The binder, an antibody Fv, covered a largely helical face of a DNA polymerase related protein from Saccharopolyspora erythraea. Part of this surface was hydrophobic and bordered by a strand, while the adjoining loop and helix were rich in charged side chains, especially arginines. All structures were modeled, so every effect on binding is a prediction and none was measured.

Target sequence, possibly a single domain: MRPEIVVCLGATAAQALMGSDFRISKERGVLLDFPEIAGVEPRPASLLATTHPSAVVRAPDRREAYRGLLSDLEVVAAALGS

Starting Fv: VH: EVQLQQSGAEIVRSGASVKLSCAASGFSLIIAMLHWVKQRPEQGLEWIGWIFDLIPATAYAPKFQGKATMTADTSSNTAYLQLSRLTSEDTAVYFCNGLFGSSPLEVEEYWGQGTTLTVSS VL: DVLMTQTPLSLPVSLGDQASISCRSSQSLADDDGYDSAEWYLQKPGQSPKLLIYKDSPDDSGVPDRFSGSGSGTDFTLKISRVEAEDLGVYYCFQTYGDLLTFGGGTKLEIK

The predicted pose of the binder on its target:
Amino acid sequence: MRPEIVVCLGATAAQALMGSDFRISKERGVLLDFPEIAGVEPRPASLLATTHPSAVVRAPDRREAYRGLLSDLEVVAAALGS
Amino acid sequence: EVQLQQSGAEIVRSGASVKLSCAASGFSLIIAMLHWVKQRPEQGLEWIGWIFDLIPATAYAPKFQGKATMTADTSSNTAYLQLSRLTSEDTAVYFCNGLFGSSPLEVEEYWGQGTTLTVSS
Amino acid sequence: DVLMTQTPLSLPVSLGDQASISCRSSQSLADDDGYDSAEWYLQKPGQSPKLLIYKDSPDDSGVPDRFSGSGSGTDFTLKISRVEAEDLGVYYCFQTYGDLLTFGGGTKLEIK
Repeated sequence: MRPEIVVCLGATAAQALMGSDFRISKERGVLLDFPEIAGVEPRPASLLATTHPSAVVRAPDRREAYRGLLSDLEVVAAALGS
Repeated sequence: EVQLQQSGAEIVRSGASVKLSCAASGFSLIIAMLHWVKQRPEQGLEWIGWIFDLIPATAYAPKFQGKATMTADTSSNTAYLQLSRLTSEDTAVYFCNGLFGSSPLEVEEYWGQGTTLTVSS
Repeated sequence: DVLMTQTPLSLPVSLGDQASISCRSSQSLADDDGYDSAEWYLQKPGQSPKLLIYKDSPDDSGVPDRFSGSGSGTDFTLKISRVEAEDLGVYYCFQTYGDLLTFGGGTKLEIK
């Protein structure tokens, strides 16, 4: 079964799929078309990048980082569970 | 309303294992960043690790690798800390704490009341 | 590991005095933007620790404005402008730099 949405945790995971010029700070929390990648079949419909929980713990503002992670996950939940 | 309620005091023999609990009410643990902290009377506070159960993901401080195991049970909304091969150095109060929120705008930090563990010879 | 060294270990004061507690980290706590701070917790006897200072300011959970944090890089200070009896307990600095979280060794604030 093809996953509907792939969630990338952290910049490294997102860049592996979207390219090294992907900027998680600019593109996090946004549903994007999943890229065409050799050997990835069937292709997922969408991708969303967000922060890794380890980065939330390390953040200078832990509360703001956790709020951001929750907000991104709510976008995924809304897209899945209408 | 929002609470972390920890299990009661335990007295356990050296060499055994114990499983301490931290029950959440007023929010769901699956989306919480939960930490465990150890306090020995003369050595202050030590961070054990964190768990984020949704993924799941955990991290442990090096001195607690192999000593501590963190799990969560979403059906009972309870987190657990298991400590193995107990010694007198494990005698301490153990706290759970973390950031919780039902929405991004309602994130706050909560602490359980602590559980006293005494390891007897 | 980032070590947090706290001084003094014990701080006897009279009520109404100013109190100052120091915390030194083994590495800079500056983020990528050059901002840094240590967090501070107070644990009163028989209670759980409570976050007192977050990002150099009193936390919004009813912390009096007589508490303030300052410092940068490796040296951080908690100040209490006028000590009250409710301020007694053990103070811990805390850092989240890197993957390891660490507390200072604690400073007991007590009446002389």

Binder residues are marked HC (heavy chain) or LC (light chain), and unmarked residues belong to the target. Numbering is sequential along each chain. Each candidate was built on and compared with the reference, the best design up to that point.

At the start, the HC lay across P53, V57, Y66 and nearby leucines, while the LC formed salt bridges with R58, D61, R62 and R63.

## Candidate 1

LC Y54W/T96D/D99L scored far below the reference. LC Y54, a framework residue, had hydrogen-bonded to D61 and the backbone of R62 and R63. In CDR-L3, LC T96 had rested against R62 and LC D99 had paired with R58. The candidate could not be placed reliably, so losing the tyrosine hydroxyl and the salt bridge were only possible causes.

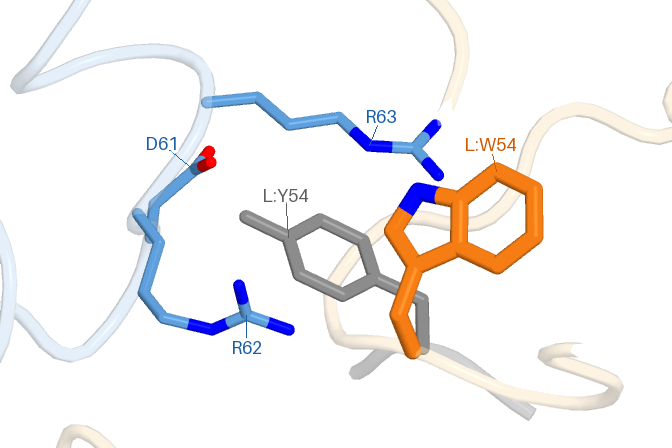
LC Y54W, overlaid on the reference pose near D61, R62 and R63, with the old side chain gray, the new one orange and target residues blue. These views use one predicted model apiece and draw its polar contacts as dashes; only those that persist from model to model count as bonds in the text.

## Candidate 2

HC I55M with LC Y54Q was predicted to be tolerated, scoring level with the reference, which stayed in place. In CDR-H2, HC M55 kept the contacts with L9 and P53 and added H52. LC Q54 still hydrogen-bonded to D61 and the R62 backbone but let go of R63, which gained a salt bridge to HC E108. A long, neutral polar side chain could apparently do much of the tyrosine's work.

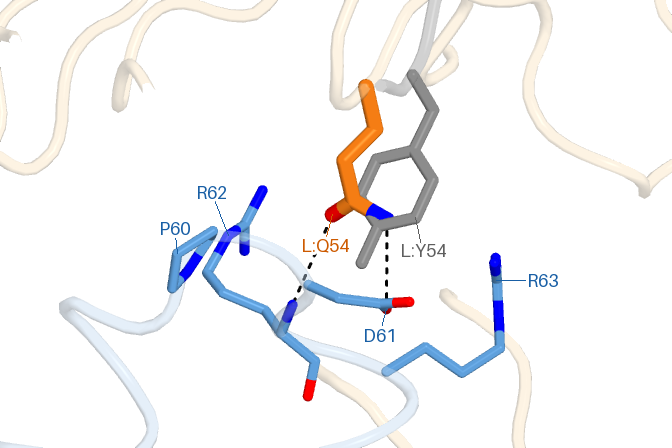
LC Y54Q beside P60, D61, R62 and R63.

## Candidate 3

HC V107F with LC Y54L/T96W was predicted to be severely damaging. HC V107 in CDR-H3 had lain against Y66 and R67, and no dependable model showed where the new residues went. Leucine could not supply the side-chain hydrogen bonds of LC Y54, and the new aromatic rings may have crowded sites previously filled by small residues.

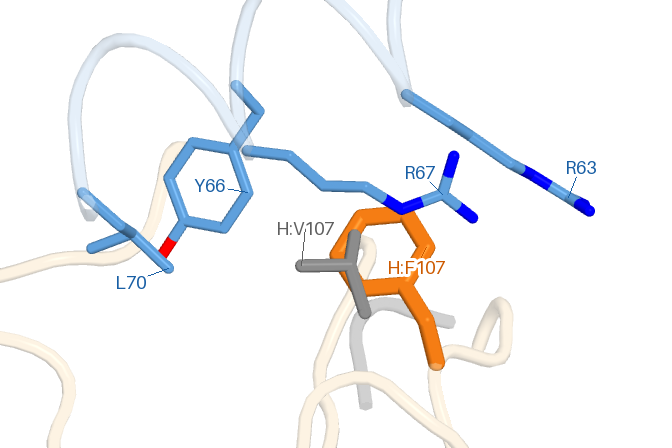
HC V107F, overlaid on the reference pose near R63, Y66, R67 and L70.

## Candidate 4

HC L99F with LC Y97R was predicted to boost binding and became the reference. In CDR-L3, LC Y97 had lacked a stable target contact, whereas arginine reached the R58 backbone with a hydrogen bond. HC F99 in CDR-H3 stayed against R62 and R63 but gave up the leucine's contact with Y66. The new hydrogen bond was a plausible source of the gain, although neither mutation was tested alone.

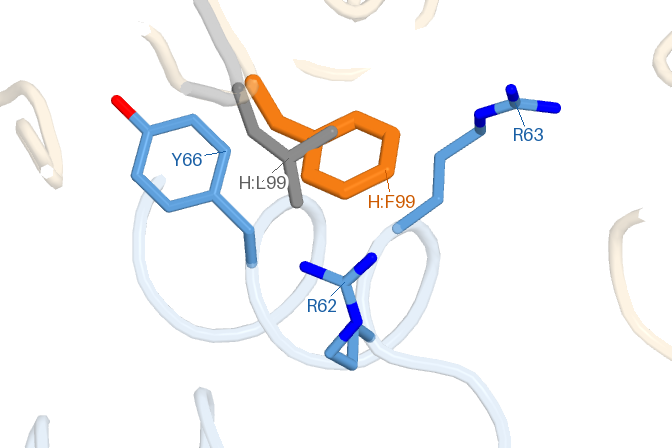
HC L99F among R62, R63 and Y66.

## Candidate 5

HC F100R with LC D59I scored below the reference. In CDR-H3, HC R100 settled against Y66 and L70, where the phenylalanine had only grazed Y66. In CDR-L2, however, isoleucine removed the salt bridge from LC D59 to R63. Trading an acid for a base beside so many target arginines probably cost more than the extra packing returned.

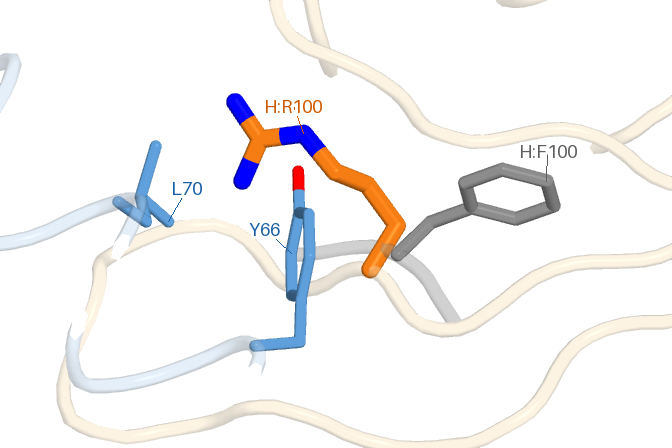
HC F100R next to Y66 and L70.

## Candidate 6

HC I31S/M33F/G101L was predicted to be advantageous, and all three mutations were carried forward. In CDR-H1, HC F33 added V56 to the methionine's contacts with P53, V57 and Y66. HC S31 kept a backbone hydrogen bond to Y66 but left L70. HC L101 in CDR-H3 covered that leucine, which glycine had hardly reached, and bonded to Y66 through its backbone. Fuller burial of this hydrophobic patch may explain the joint gain.

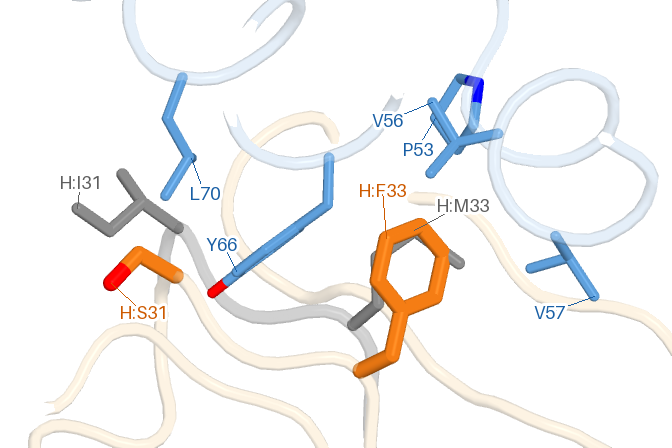
HC M33F and HC I31S with P53, V56, V57, Y66 and L70.

## Candidate 7

HC F33V/L101Q with LC L101R fell far below the reference in score and gave no trustworthy model of the complex. The original residues had all met nonpolar surface: HC F33 around P53, V56, V57 and Y66, HC L101 at L70, and LC L101 at V57. Shrinking the first and making the others polar or charged probably left that surface poorly matched.

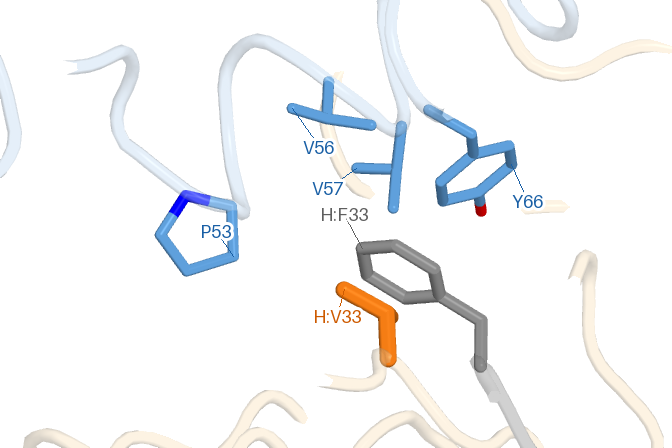
HC F33V with P53, V56, V57 and Y66.

## Candidate 8

HC F99L with LC T96S left predicted binding essentially unchanged and was not kept. HC L99 retained R62 and Y66 but lost R63. LC S96 preserved the hydrogen bond that threonine by then made to the V57 backbone, while losing contact with R62, which paired with HC E109. The ring at HC 99 thus seemed dispensable, hinting that LC R97 had mattered more in candidate 4.

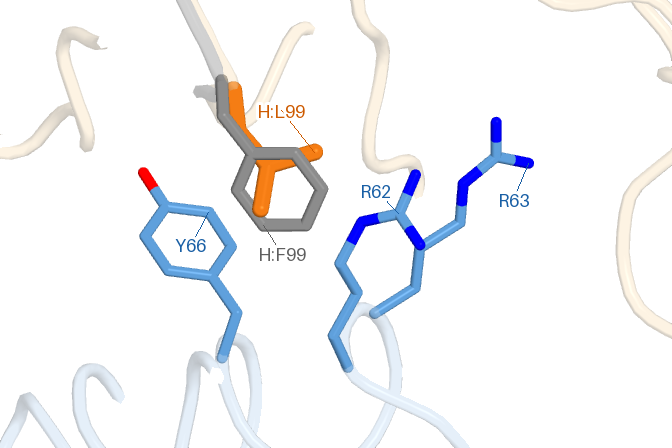
HC F99L among R62, R63 and Y66.

## Candidate 9

HC L54T with LC R97L was predicted to diminish binding. In CDR-H2, the shorter HC T54 scarcely reached L73, which the leucine had covered. LC L97 leaned on P60 but could not hydrogen-bond to the R58 backbone as arginine had. Either loss could have been responsible.

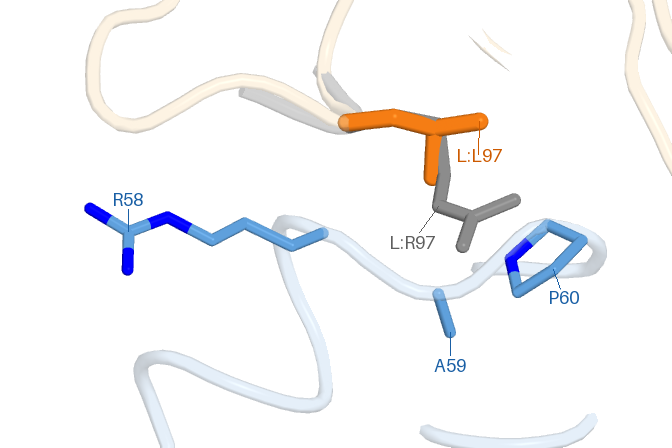
LC R97L beside R58, A59 and P60.

## Candidate 10

HC A32P/V107L scored far below the reference. HC L107 met R63, Y66 and R67 just as valine had, and HC P32 reached L73 where alanine had only brushed Y66. Elsewhere, HC S31 lost its backbone hydrogen bond to Y66 and HC F99 left R62. Proline may have distorted CDR-H1, but the contacts did not explain so large a drop.

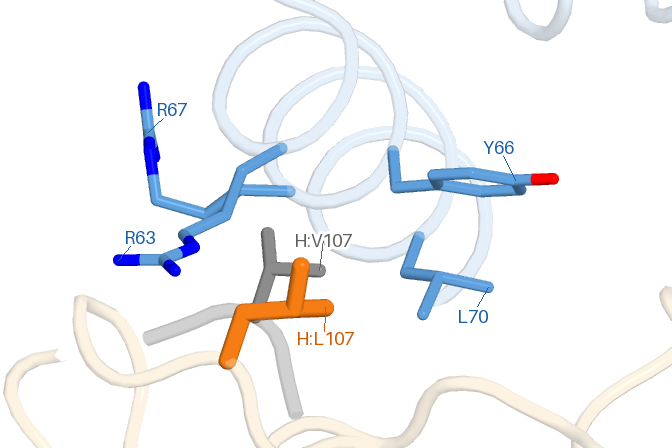
HC V107L near R63, Y66, R67 and L70, with the reference binder overlaid on the new pose.

## Candidate 11

HC S31K with LC Y54N was predicted to be damaging. HC K31 kept the backbone bond to Y66, touched L70 and gained a salt bridge to E74. LC N54, however, lost all the tyrosine's bonds to D61, R62 and R63 and merely skimmed P60. Asparagine was probably too short to span the gap that glutamine had bridged in candidate 2.

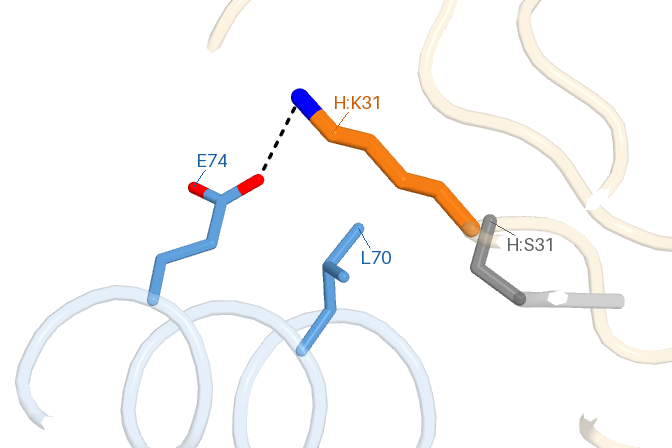
HC S31K with L70 and E74.

## Candidate 12

HC I55M with LC Y54R/L101M was predicted to diminish binding sharply. Both methionines preserved their predecessors' contacts, LC M101 at V57 and HC M55 at L9, P53 and L73, with L69 added. LC R54 gave up the tyrosine's hydrogen bonds and put a positive charge close to R62. Since HC I55M had been tolerated earlier, this arginine was the likeliest cause.

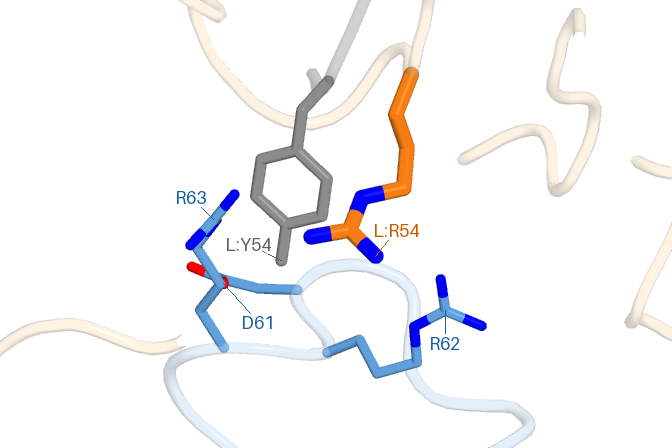
LC Y54R beside D61, R62 and R63.

## Candidate 13

For HC F99W with LC K55N/R97Y, the score was far below the reference. HC W99 held on to R62 but lost R63 and Y66, perhaps because it was too bulky. In CDR-L2, LC N55 gave up the lysine's salt bridge to D61. LC Y97 lay along R58, A59 and P60 without arginine's hydrogen bond, and that packing apparently could not offset the combined losses.

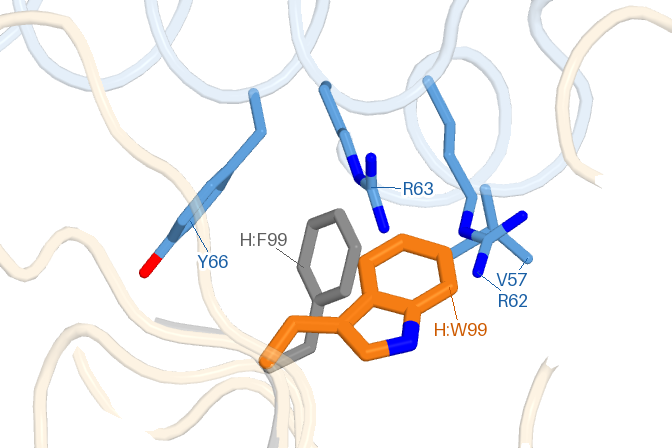
HC F99W with V57, R62, R63 and Y66.

## Candidate 14

HC F33M with LC R97M scored below the reference. HC M33 touched the same residues as phenylalanine, though a flexible chain may have filled the site less well than a ring. LC M97 made only glancing contact with R58 and P60 and lost the bond to the R58 backbone. Every replacement of LC R97 had accompanied a lower score, but always alongside other mutations.

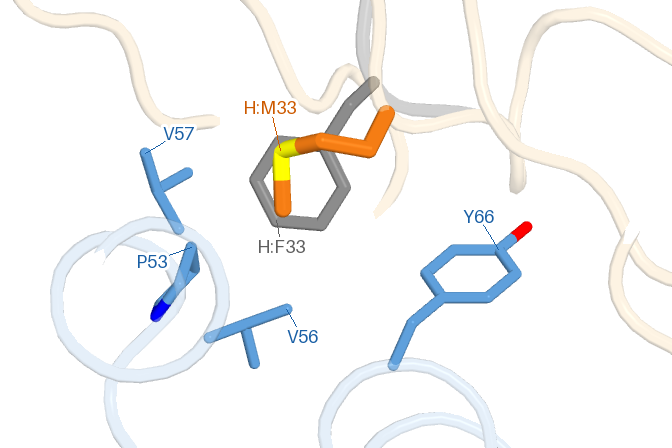
HC F33M with P53, V56, V57 and Y66.

## Candidate 15

HC I55L with LC T96D was predicted to be neutral, so the reference stood. HC L55 matched isoleucine's contacts with L9, P53 and L73. LC D96 exchanged the bond to the V57 backbone for a salt bridge with R62, while LC R97 lost its bond to R58. These effects may have canceled, and LC T96D alone seemed unlikely to explain candidate 1.

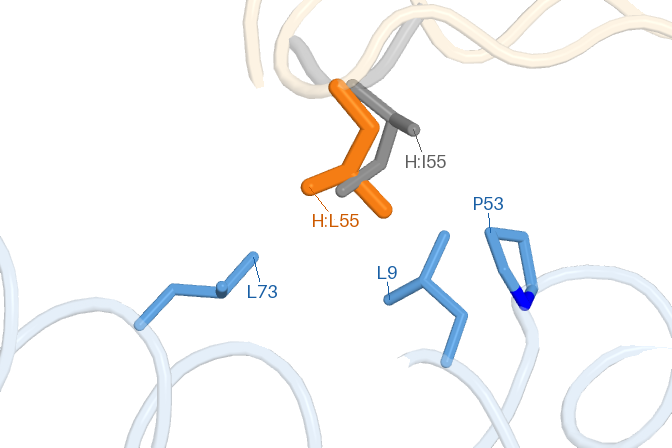
HC I55L against L9, P53 and L73.

## Candidate 16

HC F52I/I55L scored above the reference and replaced it. In CDR-H2, HC I52 kept P53 and exchanged L69 for L73. HC L55 left P53 and reached V7 while retaining L9 and L73. HC F33 picked up L69 and HC H35 hydrogen-bonded to Y66, although HC W50 lost S54 and V57, and HC S31 lost its bond to Y66. As HC I55L had brought no gain in candidate 15, the smaller residue at HC 52 may have let the loop settle better against the strand.

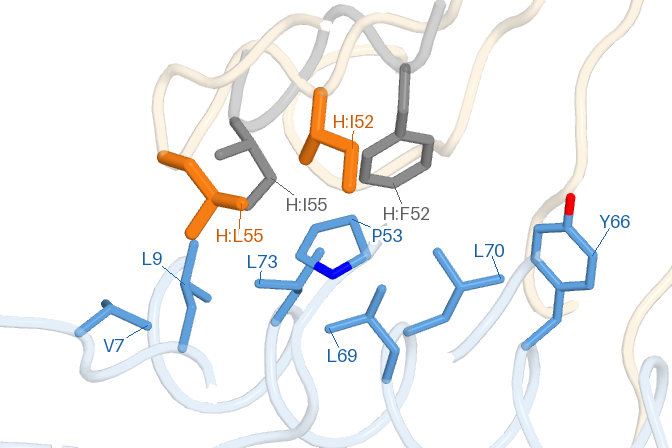
HC I55L and HC F52I with V7, L9, P53, Y66, L69, L70 and L73.

## What the predictions favored

Candidate 16 was the best design overall, carrying HC I31S/M33F/F52I/I55L/L99F/G101L and LC Y97R. It scored far above the start, with moderate confidence in its modeled interface.

Final Fv: VH: EVQLQQSGAEIVRSGASVKLSCAASGFSLISAFLHWVKQRPEQGLEWIGWIIDLLPATAYAPKFQGKATMTADTSSNTAYLQLSRLTSEDTAVYFCNGFFLSSPLEVEEYWGQGTTLTVSS VL: DVLMTQTPLSLPVSLGDQASISCRSSQSLADDDGYDSAEWYLQKPGQSPKLLIYKDSPDDSGVPDRFSGSGSGTDFTLKISRVEAEDLGVYYCFQTRGDLLTFGGGTKLEIK

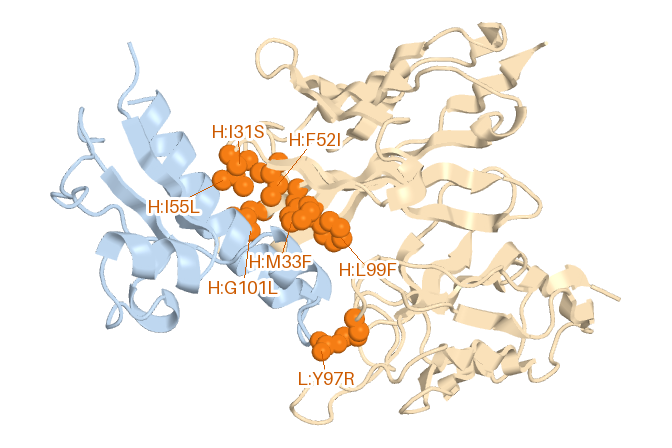
The final complex, with the target pale blue, the binder pale orange and side chains that differ from the start shown as orange spheres.

On the hydrophobic part of the target, the predictions favored phenylalanine at HC 33 over P53, V56, V57, Y66 and L69. Branched aliphatic residues suited HC 52, 54 and 55 around L73 and the strand residues V7 and L9. Leucine suited HC 101 at L70 and LC 101 at V57, while HC 99 accepted leucine or phenylalanine.

On the charged part, they favored complementary partners: LC K55 for D61, LC E39 (never varied) for R62, and LC D59 for R63. LC 54 was best served by a long, neutral hydrogen-bonding residue, tyrosine or glutamine, and LC 97 by arginine reaching the R58 backbone. LC 96 tolerated threonine, serine or aspartate.

Since mutations always came in groups, the cautions were inferences. The predictions argued against removing the salt bridges to D61 and R63, placing a positive charge at LC 54 beside R62, and putting smaller or polar residues on the hydrophobic patch. They also disfavored proline at HC 32 and extra bulk at HC 107, along with tryptophan at HC 99, LC 54 or LC 96.